Biochemist: The target is an AMP-binding protein from Streptomyces, possibly a single domain of it. The binder is an 83-residue miniprotein. Here are the two chains.
Target sequence: MERAPDTVAVVCEDQRWTYREVNERANQLARLLLQAGAGPERRIALALPRSAQTITAILAVLKTGAAYVPLDPDYPRERLAYLLRDSDPTALITTTDIAATLPTPNHTTPRVLLDHPDTTARLQTL
Starting binder sequence: SPLPNAKLTAVSVEKVDDDRRRVTLTFRSDDEEEVIELPLDKKGFFDSIEALRSVVRSFTGSREDATESLLFALIALWNFLNQ
How does the starting design sit?

Structural biologist: It uses one strand and two helices. In strand 1, K7 forms a salt bridge with the target's E2, and T9 bonds through its backbone to T7. Helix 1 sets F46 against the target's T54 and P70, I49 against I58 and R53 against L62, while E50 hydrogen-bonds to Y68. Helix 2 covers a largely greasy patch: L71 and F72 meet Y19, L74 meets I55, I75 meets V22, and W78 lies over R50 to A52 and I55. The structures are modelled, and every verdict on binding is a prediction derived from a computed interface score, not a measurement.

Biochemist: Take L71→G, in the middle of helix 2. The leucine packs against the target's Y19, V22 and L59. Does binding get worse or better?

Structural biologist: Better, most likely, and by a large predicted margin, so this becomes the reference. G71 only grazes Y19 and L59, but the binder shifts its pose and E68 now packs on Y19. Losing a greasy side chain doesn't explain a gain by itself; perhaps the smaller residue permits a better fit.

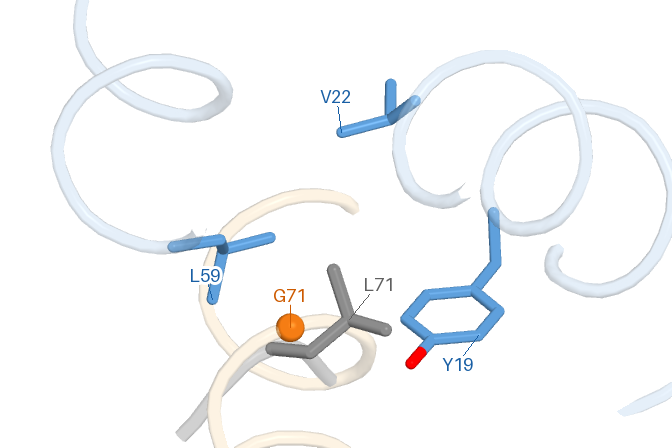
L71→G in close-up, with the old side chain in gray, the new residue in orange and the target's Y19, V22 and L59 in blue. In every panel, a dashed line is a polar contact in that particular model; the text goes by what most predictions agree on, which may be fewer bonds.

Biochemist: Next, F80→Y, near the end of helix 2. F80 has no steady contact with the target. Does the tyrosine make the binder stick better?

Structural biologist: No, predicted binding stays roughly where it was, and the reference is unchanged. Y80 finds no steady partner either, so an added hydroxyl there probably has little to act on.

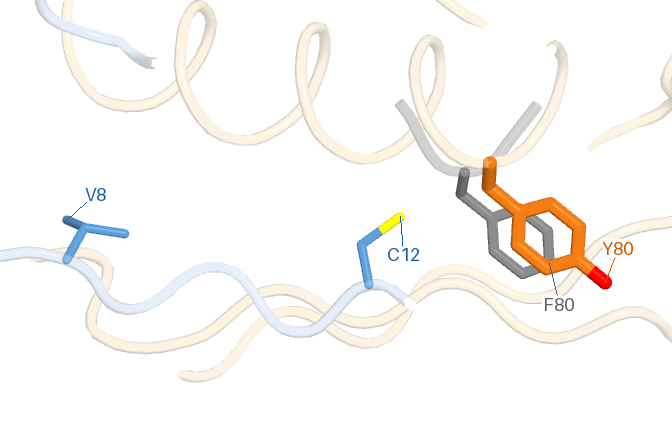
F80→Y in close-up, with the target's V8 and C12.

Biochemist: A paired candidate: K43→R + L70→Y. K43, in the loop before helix 1, bonds through its backbone to the target's R50; L70, in helix 2, brushes L62. True or false: relative to the reference, the pair favors binding.

Structural biologist: False; it is predicted to disfavor binding, so neither change is kept. Y70 packs on L62 and hydrogen-bonds to Y68, but R43 loses the backbone bond to R50, and I49 comes away from I58. Those losses may outweigh the new contacts, though the pair can't tell us which substitution is to blame.

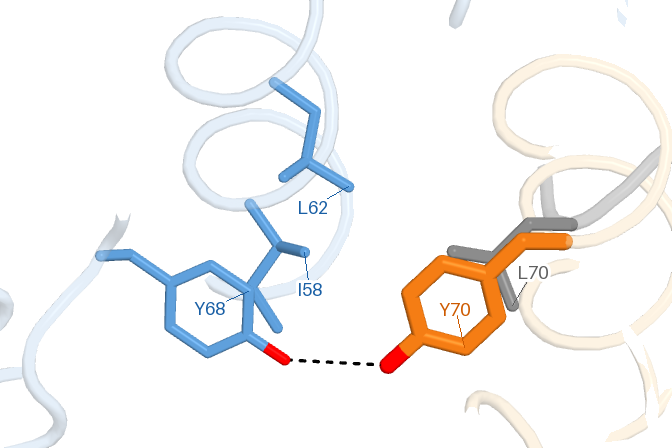
L70→Y in close-up, with the target's I58, L62 and Y68.

Biochemist: I only have budget for variants that improve binding. Does K43→S + N82→E qualify? K43 still makes that backbone bond to R50, and N82, at the end of helix 2, touches nothing steadily.

Structural biologist: It qualifies; predicted binding goes up, and both changes join the reference. S43 keeps the backbone bond, and E82 comes near the target's R16, where opposite charges should attract. N79 also gains W17, and Q83 gains D14. The credit belongs to the pair, not to either member.

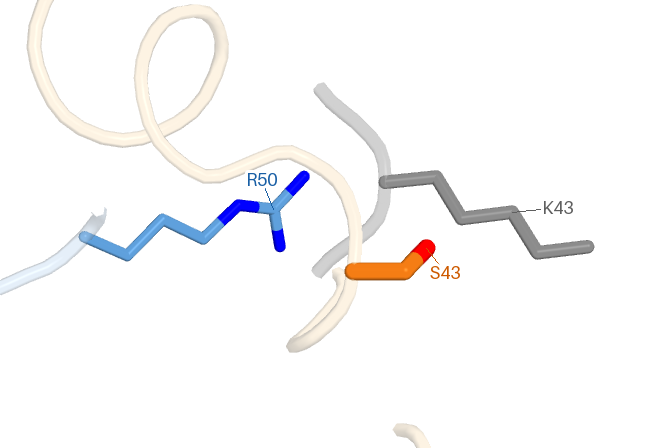
K43→S in close-up, with the target's R50.

Biochemist: Now T9→Y + I49→L. T9 pairs backbone to backbone with the target's A9, and I49 packs on I58. Is this a worse binder than the reference?

Structural biologist: Yes, much worse by prediction, and the reference stands. The model doesn't settle on a trustworthy placement for this variant, so there are no new contacts to interpret and no way to divide the blame.

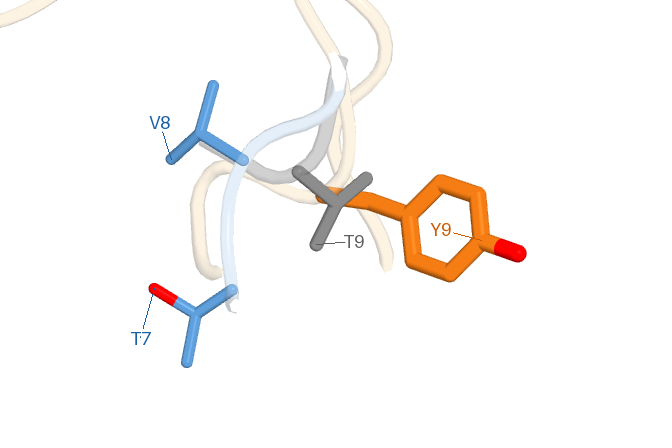
T9→Y in close-up, the variant laid onto the earlier design's pose, with the target's T7 and V8.

Biochemist: L70 again, this time alone: L70→T. The leucine lies lightly against L59 and L62. Worse or better?

Structural biologist: Worse, most likely, and by a wide margin, so L70 stays. T70 still grazes L62, but contacts elsewhere fall away: L8 with V8, I49 with I58, I75 with W17. A smaller, more polar side chain probably suits this greasy spot poorly.

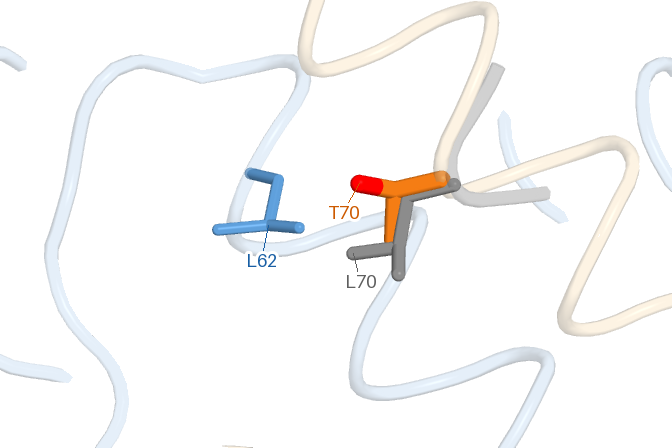
L70→T in close-up, with the target's L62.

Biochemist: Consider F45→D + L74→E. F45, in the loop, packs on the target's R50 and T54; L74, in helix 2, packs on I55. Does the pair make the binder stick better?

Structural biologist: No, it is predicted to make binding far worse, and the reference is kept. Again the model gives no dependable pose. Placing a charge where L74 meets greasy I55 is a plausible problem, but this candidate doesn't separate the two changes.

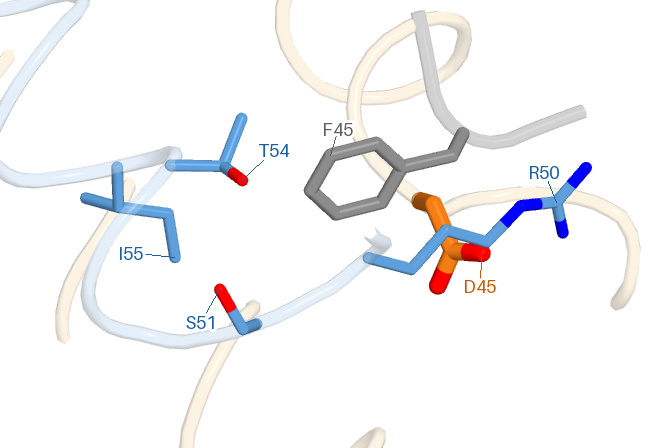
F45→D in close-up, the variant laid onto the earlier design's pose, with the target's R50, S51, T54 and I55.

Biochemist: True or false: E68→D would favor binding relative to the reference. E68, in helix 2, packs on Y19.

Structural biologist: False; it would strongly disfavor binding, by prediction, and E68 remains. D68 reaches nothing steadily, the pose shifts, and the strand pairing with A9 disappears. The charge is the same, so the shorter side chain is the likelier culprit.

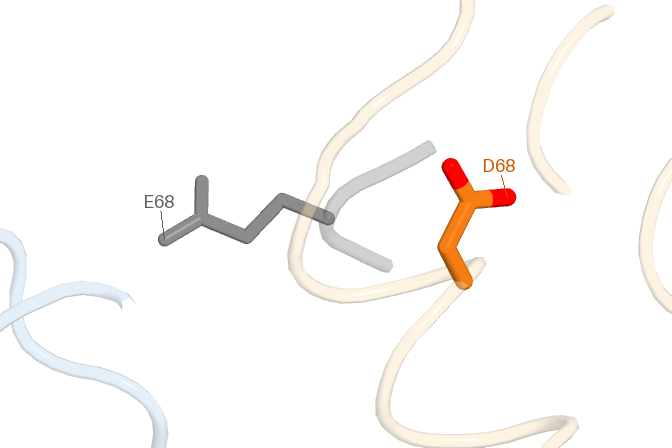
E68→D in close-up, the old binder laid onto the new pose, with no target residue close enough to be drawn.

Biochemist: Does T9→M + G71→M qualify as an improvement? T9 pairs with A9 through its backbone, and G71 only skims Y19 and L59.

Structural biologist: It doesn't; predicted binding drops sharply, and the reference holds. M71 does pack on Y19 and L59, yet M9 has no steady contact and V11 loses its backbone pairing with the target's A9 and V11. Extra grease at 71 evidently doesn't compensate for the lost strand pairing, but the two substitutions remain entangled.

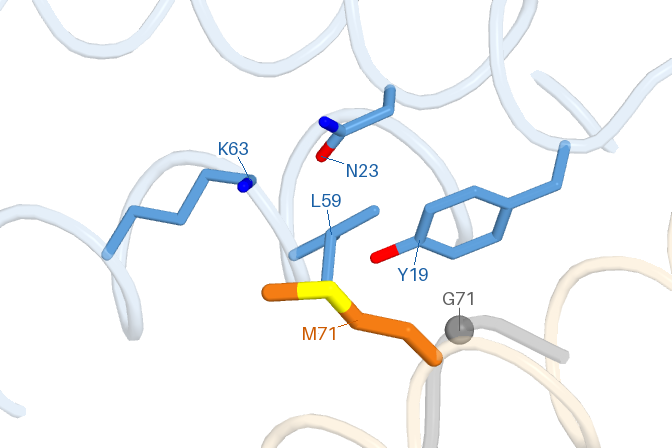
G71→M in close-up, with the target's Y19, N23, L59 and K63.

Biochemist: With G44→I + F80→D, is the binder worse than the reference? G44, in the loop, lightly touches R50, and F80 lightly touches C12.

Structural biologist: Yes, far worse by prediction, so neither change is carried forward. Both light touches vanish, along with L8 on V8, N79 on W17 and Q83 on D14. Bulk at 44 or a charge at 80 could be responsible; the pair leaves that open.

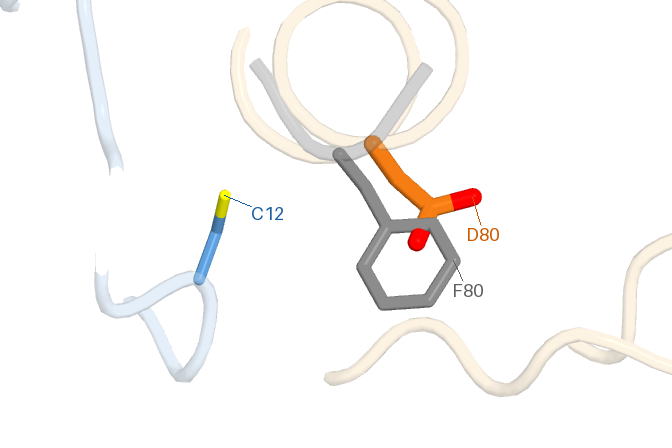
F80→D in close-up, with the target's C12.

Biochemist: V13→A, in strand 1, where the valine grazes the target's V11. Worse or better?

Structural biologist: Worse, most likely, so V13 is retained. A13 still grazes V11, but N79 loses W17. The smaller side chain may support the interface less well, though the contacts explain only part of this.

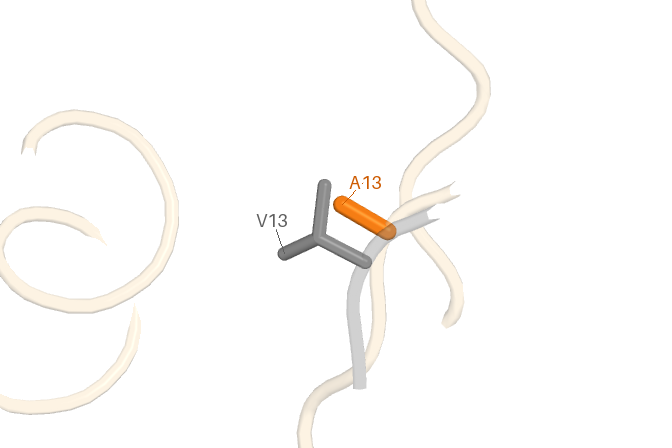
V13→A in close-up, with no target residue close enough to be drawn.

Biochemist: Does F46→I in helix 1 make the binder stick better? F46 packs on T54, I58 and P70.

Structural biologist: No, predicted binding stays about the same, and the reference keeps F46. I46 holds on to P70 only, while F45 gains I55, E50 packs on Y68 and W78 gains W17. Those gains may offset the loss.

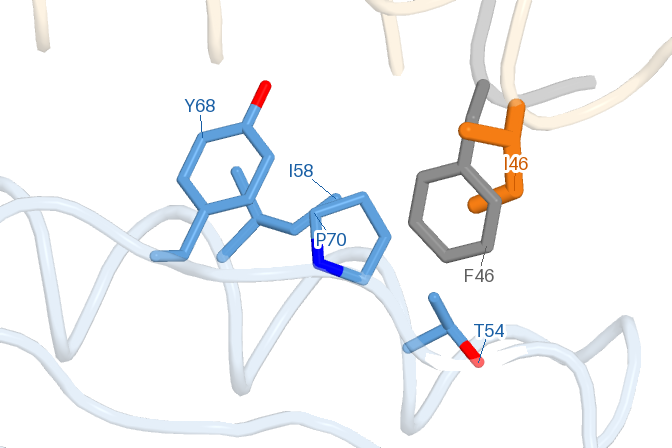
F46→I in close-up, with the target's T54, I58, Y68 and P70.

Biochemist: True or false: G44→Y, on its own, favors binding over the reference. The glycine just touches R50.

Structural biologist: False; it is predicted to disfavor binding, and G44 stays. Y44 finds no steady contact. W78 gains W17 and F80 gains C12, so the contact list doesn't account for the loss; a large side chain may simply fit this loop badly.

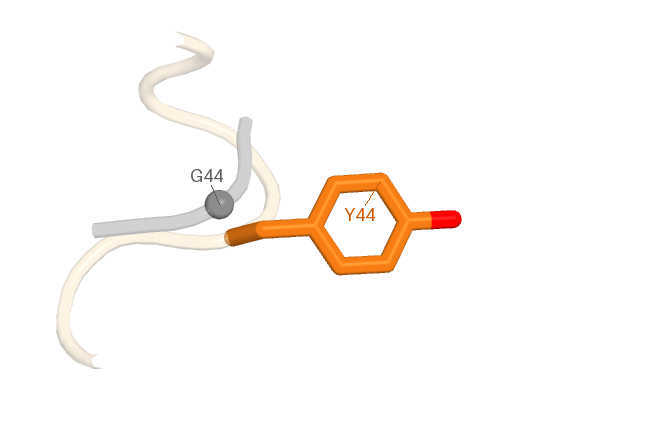
G44→Y in close-up, with no target residue close enough to be drawn.

Biochemist: Does Q83→H qualify? Q83, at the C-terminal end, packs on D14 and hydrogen-bonds to its backbone.

Structural biologist: It doesn't; predicted binding goes down, and Q83 is kept. H83 still packs on D14 but lacks the hydrogen bond, and N79 loses W17. The missing bond is a reasonable explanation.

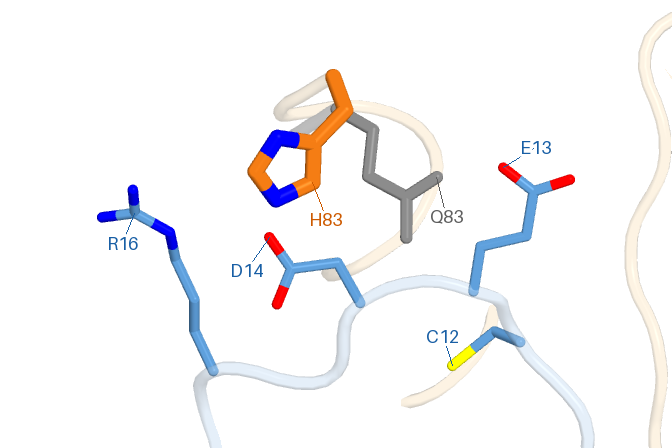
Q83→H in close-up, with the target's C12, E13, D14 and R16.

Biochemist: Is the binder worse after F46→L + F72→Y? F46 covers T54, I58 and P70; F72, in helix 2, packs on V8 and Y19.

Structural biologist: No, it is predicted to bind about the same, and the reference is unchanged. L46 meets P70 and D72, while Y72 keeps V8 and Y19 and adds V10. Tyrosine is still aromatic, which probably helps it stay in place.

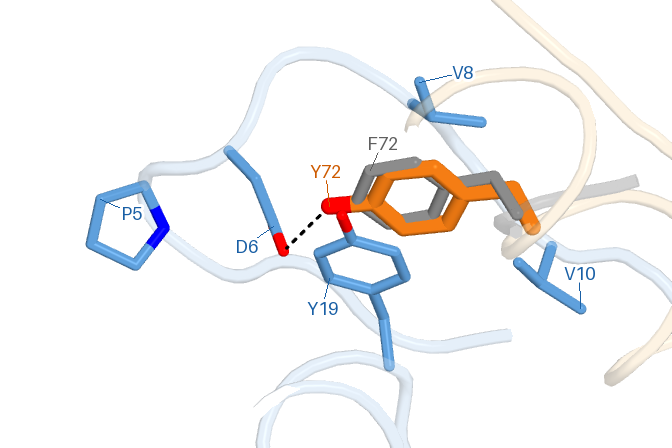
F72→Y in close-up, with the target's P5, D6, V8, V10 and Y19.

Biochemist: And F45→D without a partner? F45 packs on R50 and T54. Worse or better?

Structural biologist: Better, most likely, and it enters the reference. D45 makes no steady contact, and F46 loses T54 while I75 loses W17, so the contacts don't explain the gain. A negative charge near R50 may help. This also shifts suspicion for the earlier F45→D + L74→E failure toward L74→E.

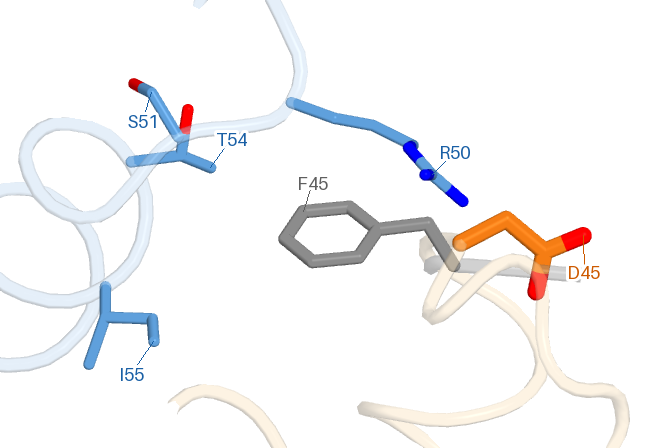
F45→D in close-up, with the target's R50, S51, T54 and I55.

Biochemist: Which design finishes as the overall best?

Structural biologist: This one, carrying L71→G, K43→S, N82→E and F45→D, and predicted to bind far better than the start. E82 now forms a salt bridge with the target's R16.
Final binder sequence: SPLPNAKLTAVSVEKVDDDRRRVTLTFRSDDEEEVIELPLDKSGDFDSIEALRSVVRSFTGSREDATESLGFALIALWNFLEQ

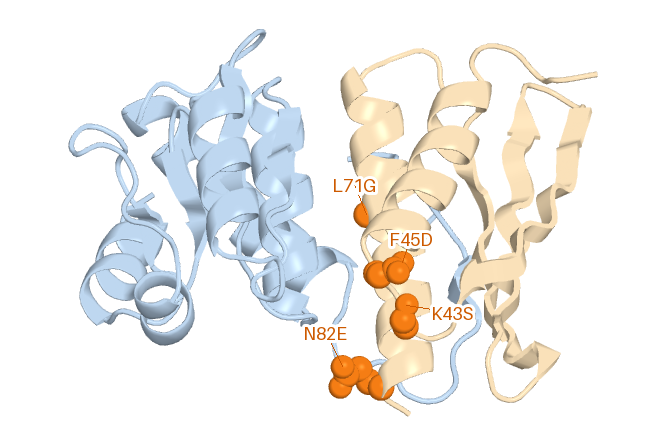
The whole final complex, target in pale blue and binder in pale orange, with the side chains that differ from the start as orange spheres.

Biochemist: So what does this target want from a binder?

Structural biologist: The predictions favor greasy side chains over its greasy helices. Keep leucine at 70: threonine alone is far worse, and tyrosine fails alongside K43→R. Keep L74 on I55, since glutamate there is the likely fault in its pair. Position 46 needs only a greasy residue, as isoleucine is tolerated, and leucine is too alongside F72→Y. An aromatic at 72 suits Y19 and V8.

Polar positions are more exacting. At 68, glutamate's length matters as well as its charge. Q83 should keep its bond to D14's backbone. Acidic residues look useful near the target's arginines: D45 by R50 on its own evidence, E82 by R16 with credit shared with K43→S.

Small residues suit 44 and 71, though methionine at 71 was only tested with T9→M. Valine beats alanine at 13. Avoid disturbing the strand pairing with A9 and V11; changes at T9 accompany large predicted losses, but always with a second substitution. At 80, tyrosine is neutral and aspartate is suspect, not proven harmful. I75, W78 and N79 also carry contacts in the final model, but no substitution tests them.